Student: What is the target, and how does the starting design sit on it?

Tutor: The target is bacterial 2-amino-4-hydroxy-6-hydroxymethyldihydropteridine pyrophosphokinase, an enzyme of folate synthesis. Every structure and binding outcome here is a prediction from a model, not a measurement.

Student: So these are the two chains.

Target: MSSPVNTIAENLSSPLAVISLGSNLPLQRVSGLQESAAILRQALRDLQELSSEPLVSSSFYRTTPLDSPAAAPDFINAIALLRPFPNIAAFELLQCLHSIETKFGRARDLLANSPRSLDLDLISFGNMQCQEPGLILPHPRALLRRFVMTPLSEVAPALKLPGQDLTASEQAELLQTLQTSQQIQRL

Starting binder, 64 residues: MSEEQREKLIEQAQRLEKKGISMEKIMSLIYFIMLFEAMEDGYGSGSEVDEAFDRLYSAVMMSR

Here is the predicted structure of the unmutated complex.
């Protein structure tokens, strides 16, 4: 082997993708937590196949709306950090996420007693900022959501999402202080 | 807002300002967090309001 084919730039250019995972909890099933957690664990296994390195995942978090007049279901949420294989750009990764989601259905519309579902959102892809139809990065509203920022703060407290002055830890701290209608509990 | 909550917010804002983040940006972020929570509680729901919020938030917070 006369020289390595990889350069330091290629190794450093492997972007860190931040992915939010969510699965709704059935409101009236005793085993609902274990079922939703199993969905998230399977999703993490599927995500690992897209990563050139072992992925880093947060704890699971239960998120509950406070004082909601509708019986909206709670969610189990997590963050995964992965470095996609070099041939997987942001749009291709998003398509892979959509493909994984279809195995379980989507829970974007919260309905009581809905079938078990999986939401995968691409929060960021390296430092990329994009405002194209079908690919908006960083994910809109992600910075305003405790179920994104709290798990992200666990695994990447110093990370600044693209265009942000605050770290994940600082952002999660503000959200915790200001958002009293949602509860979040590390499991 | 409780007194403890308010004091905690002031402390957080002061730490951010000491790091060089302008108070204008800090206050804008606080407003968007509170507005977003109000929208999630049913105030201002609907596709037009959601799109207007996203556009304004992006213009103010994501312009760097």

Tutor: The binder's first helix lies along the target helix bearing E170, E173, L174 and T177. Its second helix lays I30, I33 and M34 against the target's L178, and its third reaches the target's R141 and L144. Each design is compared with the parent sequence, the best so far.

Student: In the first helix, the binder's R15 forms a salt bridge with the target's E173. Is the R15Y variant predicted to be the better binder?

Tutor: No, predicted comparable. The tyrosine rests against the target's E170 and hydrogen-bonds to it, which may make up for the lost bridge. The parent sequence stays.

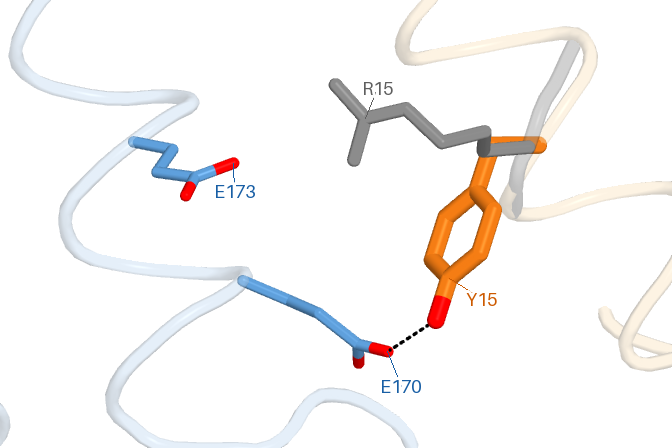
R15Y beside the target's E170 and E173, with the old side chain gray, the new one orange and target residues blue. Each close-up shows one of several predicted models, with close polar atoms joined by dashes; the description keeps to bonds found in a majority of the models.

Student: The binder's E40, in the second helix, only grazes the target's R145. Does E40D cost us any binding?

Tutor: No cost; predicted binding holds. The shorter acid makes a salt bridge with R145, but an exposed ion pair may gain little over contact with water. We keep E40.

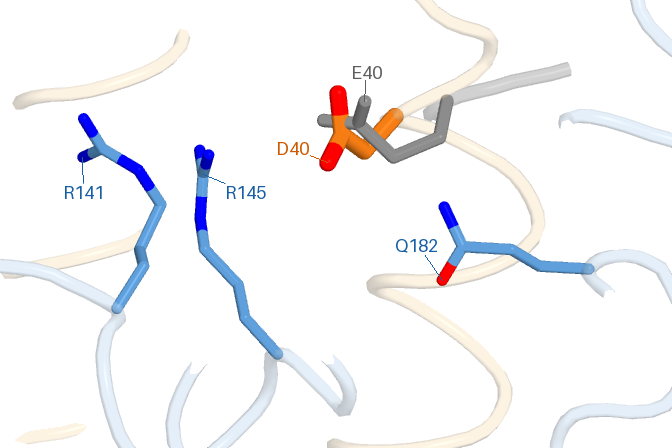
E40D with the target's R141, R145 and Q182.

Student: On the same helix, E37 touches the target's Q179 and hydrogen-bonds to S181. E37T: keep or toss?

Tutor: Either; predicted binding is unaffected, so the parent sequence stands. Threonine hydrogen-bonds to Q179 instead, suggesting that the bonds to S181 are replaceable.

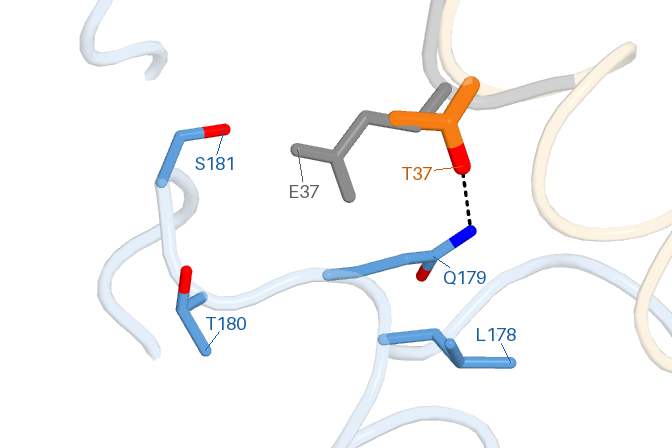
E37T with the target's L178, Q179, T180 and S181.

Student: Also in the second helix, I33 nestles among the target's L174, L175, L178 and Q179. True or false: with I33W, the binder no longer binds as well as the parent sequence.

Tutor: True, it is predicted to bind far less well. Tryptophan keeps L178 and reaches L144 and T180, but leaves L174, L175 and Q179. The broad ring probably cannot fit where the compact isoleucine does, so I33 stays.

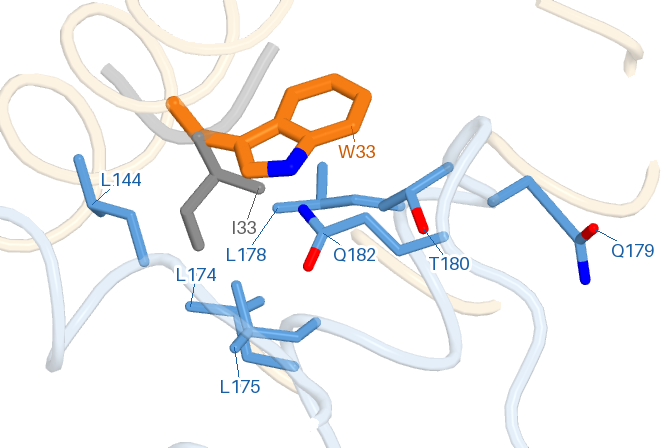
I33W among the target's L144, L174, L175, L178 and T180.

Student: The binder's loop residue I21 touches the target's D165, and D50, in the third helix, has a salt bridge with the target's R141. What do I21V and D50S together do to the interaction?

Tutor: Nothing notable; in the model it holds. Valine still meets D165, while serine only brushes R141, so that bridge seems dispensable. Neither change is carried forward.

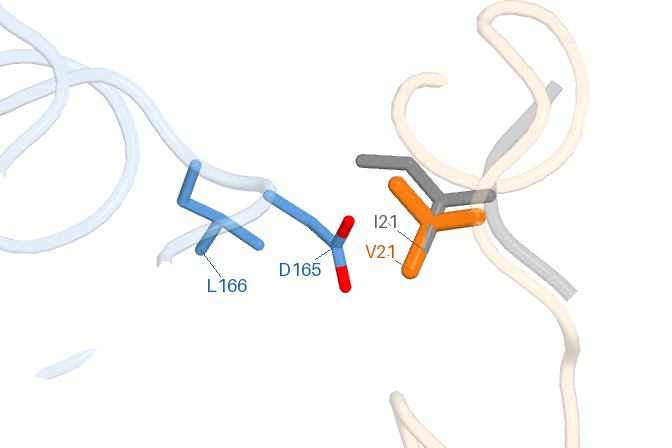
I21V near the target's D165 and L166.

Student: F32, in the binder's second helix, has only glancing contact with the target's L144. Say we engineer in F32S. Gain, loss, or no real change?

Tutor: A predicted gain, and this becomes the parent sequence. Serine is just as marginal at L144. Meanwhile the binder's D50 loses contact with R141, D54 loses its salt bridge there, and F53 leaves L144. The contacts don't explain the improvement, though it suggests these third-helix interactions are not essential.

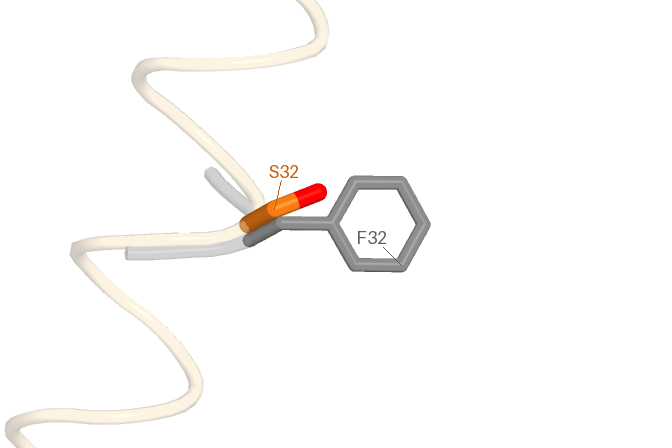
F32S, with no target residue close enough to be drawn.

Student: In the first helix, Q5 hydrogen-bonds to the backbone of the target's T177, and K19 forms a salt bridge with the target's E170. Is the variant with Q5L and K19D predicted to bind better?

Tutor: No, predicted far worse, and we drop it. Leucine touches T177 but its side chain cannot hydrogen-bond, and aspartate puts a negative charge beside E170. Either the lost bond or the repulsion could be responsible.

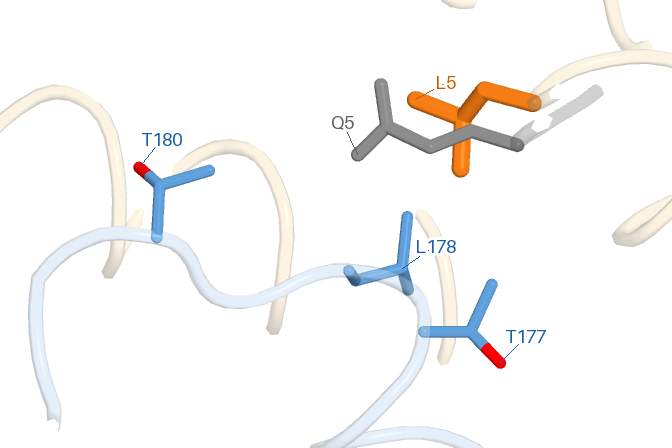
Q5L with the target's T177, L178 and T180.

Student: Now Q5L comes with K8Y. The binder's K8, like Q5, lies against the target's T177. Does this pair cost us binding?

Tutor: Yes, the predicted loss is large, so neither is kept. Both new residues touch T177 and the tyrosine hydrogen-bonds to E173, but the binder's Q12 loses its hold on E173 and L174. Q5L is common to this design and the previous one, which casts suspicion on it without isolating it.

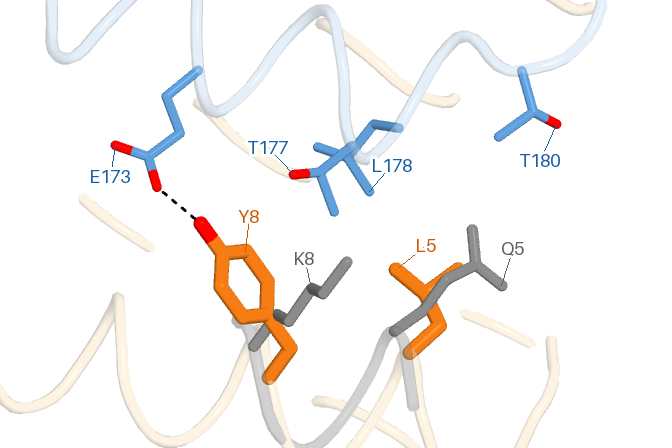
K8Y and Q5L with the target's E173, T177, L178 and T180.

Student: Back to the binder's E37, with its contacts to the target's Q179 and S181. E37D: keep or toss?

Tutor: Either; binding is predicted to be about the same. The shorter aspartate only skims the stretch from L178 to Q182, so the glutamate's hydrogen bonds again look optional. The parent sequence is unchanged.

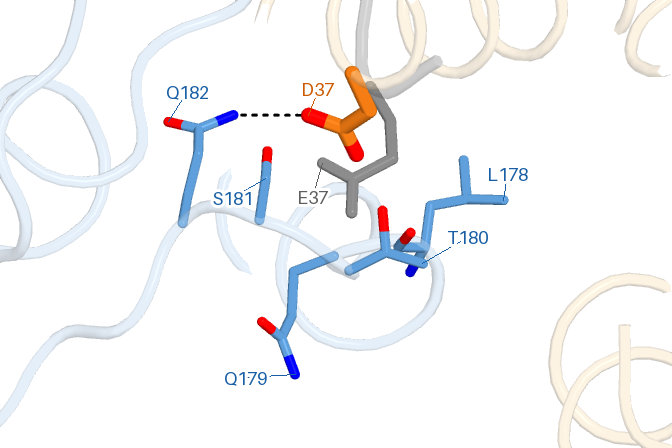
E37D beside target residues L178 through Q182.

Student: E37R reverses the charge facing those same target residues, Q179 and S181. True or false: the binder no longer binds as well.

Tutor: False; it is predicted to bind just as well. Arginine leans on Q179 without bonding to S181. Since threonine, aspartate and arginine all pass, this position seems indifferent to charge and length among polar residues. E37 stays for now.

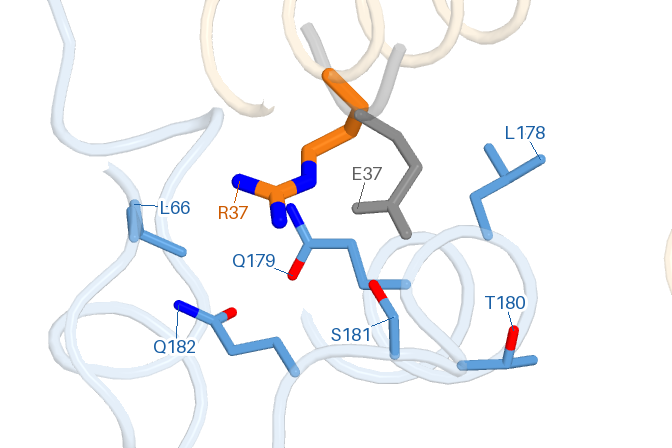
E37R with the target's L66, Q179, S181 and Q182.

Student: The binder's Q5 bonds to the target's T177 backbone, and I33 sits among the target's leucines. What does combining Q5N and I33H do to the interaction?

Tutor: It loosens the modelled interaction greatly, and we discard it. Asparagine touches T177 without the hydrogen bond. Histidine meets L144 and L178 and bonds to Q171, but, like tryptophan, abandons L174 and L175. A ring may suit this spot poorly, though the shorter residue at position 5 could share the blame.

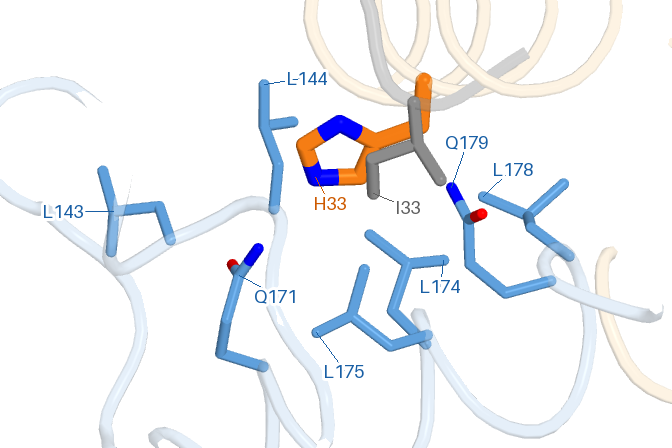
I33H with the target's L144, Q171, L174, L175 and L178.

Student: L16, in the binder's first helix, lies against the target's L166 and E170. Say we put in L16F. Gain, loss, or no real change?

Tutor: No real change is predicted. Phenylalanine keeps those neighbors and adds L174, while the binder's Q12 loses its bond to the E173 backbone. There seems to be room for a larger hydrophobic group but no net reward, so L16 stays.

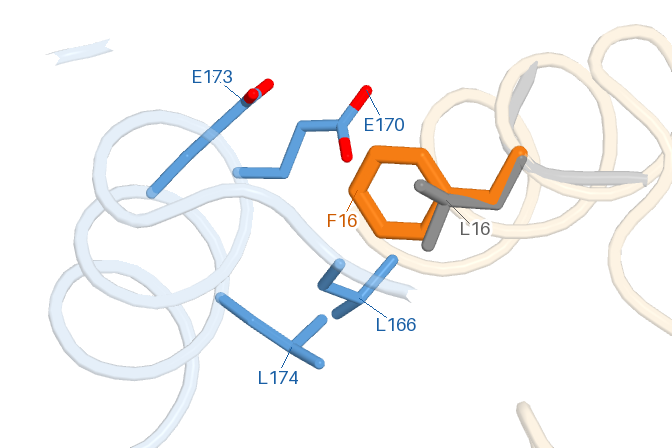
L16F with the target's L166, E170, E173 and L174.

Student: Take L16 again, beside L166 and E170, along with the second helix's F36, which rests on the target's L144. Is the variant with L16R and F36S predicted to be better?

Tutor: No, predicted worse, and it is set aside. Arginine bonds to the E170 backbone and forms a salt bridge with E173, while serine hardly reaches L144. Losing the aromatic ring may hurt, as may placing a charge beside L166 and L174; this design cannot separate them.

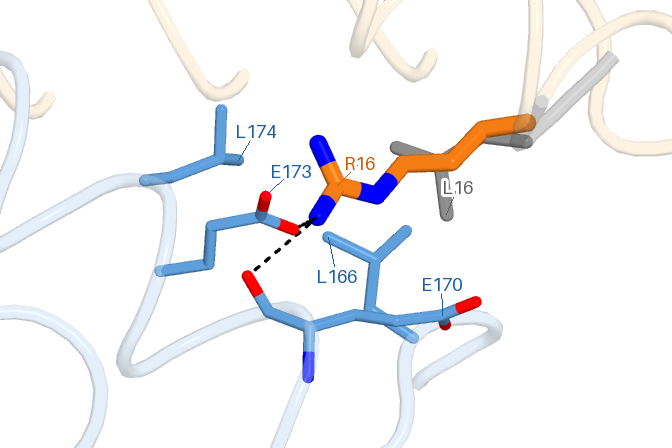
L16R with the target's L166, E170, E173 and L174.

Student: L9, in the binder's first helix, contacts the target's T177 and L178. Does L9S cost us anything?

Tutor: No cost; binding is expected to hold, although serine scarcely touches either residue. Perhaps the second helix covers L178 well enough. The parent sequence keeps L9.

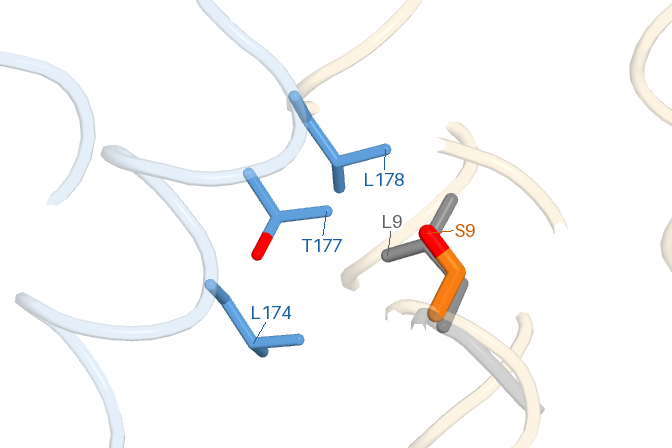
L9S near the target's L174, T177 and L178.

Student: In the second helix, E37 contacts the target's Q179 and S181, and D41 just brushes S181. E37D with D41Y: keep or toss?

Tutor: Keep; predicted binding improves, and this is the new parent sequence. The tyrosine lies against the target's P65, A72 and Q182, and its backbone hydrogen-bonds to S68 and A70. D37 touches Q179 and bonds to Q182, and the binder's Y43 now meets S181. E37D alone made no difference, so D41Y probably drives the gain by engaging another patch of the target, though the two may cooperate.

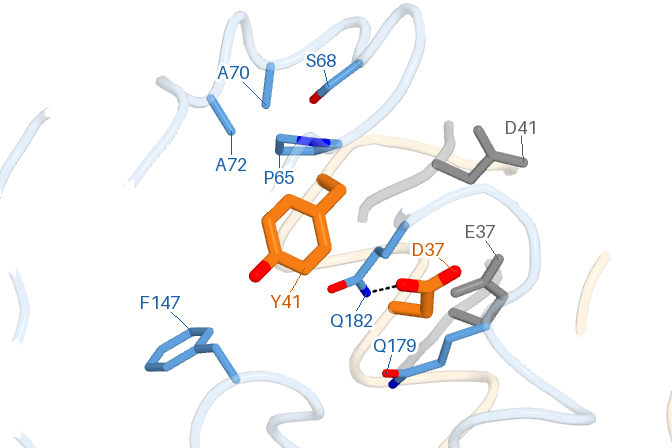
E37D and D41Y with the target's P65, S68, A70, A72, Q179 and Q182.

Student: M1, at the binder's tip, grazes the target's L178, and Q5 still bonds to the T177 backbone. True or false: with M1K and Q5E, the binder no longer binds as well.

Tutor: True, it is predicted to bind less well, so both are dropped. Lysine stays marginal at L178, and glutamate only skims T177 and T180. Unlike glutamine, its charged side chain cannot donate a hydrogen bond to a backbone carbonyl. That fits every replacement of Q5, although each came with a second change.

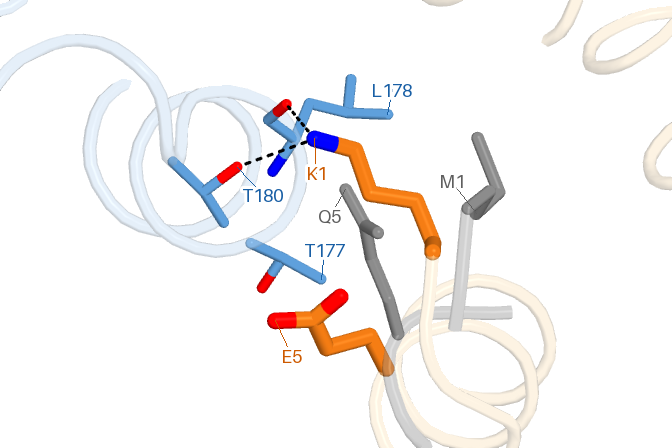
Q5E and M1K with the target's T177, L178 and T180.

Student: G42, in the loop after the binder's second helix, lightly touches the target's P69 and A70. What does G42L do to the interaction?

Tutor: It loosens the predicted interaction sharply, and G42 stays. Leucine finds no stable target contact and the binder shifts. Its D37 and Y41 lose Q182 and its L9 loses T177, while D50 and D54 return to R141. Glycine probably permits a turn or a close approach that leucine cannot.

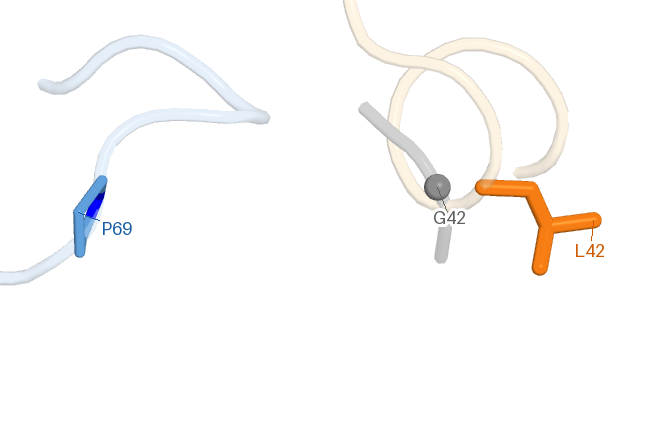
G42L beside the target's P69.

Student: Which design comes out best overall?

Tutor: The one carrying F32S, E37D and D41Y. It is predicted to bind far better than the start, with a confidently modelled interface.

Final binder: MSEEQREKLIEQAQRLEKKGISMEKIMSLIYSIMLFDAMEYGYGSGSEVDEAFDRLYSAVMMSR

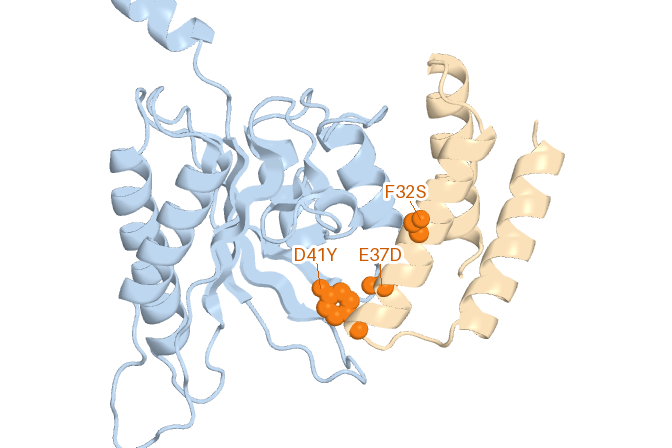
The final complex, with the target pale blue, the binder pale orange and the side chains that differ from the start as orange spheres.

Student: So what does this target want from a binder?

Tutor: The predictions favor a compact aliphatic side chain at binder position 33, set among the target's L174, L175 and L178, with L29, I30 and M34 around it. They favor tyrosine at 41 against the target's P65 and A72, glycine at 42, and serine over phenylalanine at 32.

On evidence from paired changes only, they also favor glutamine at 5 to bond with the T177 backbone, a positive residue at 19 facing E170, and hydrophobic residues at 16 and 36. Positions 9, 15, 37 and 40 tolerate the changes tried, and the third helix's salt bridges to R141 look dispensable.

The models argue against a bulky ring at 33, leucine at 42 and, less certainly, an acid next to the target's E170. An extra salt bridge alone does not promise better predicted binding.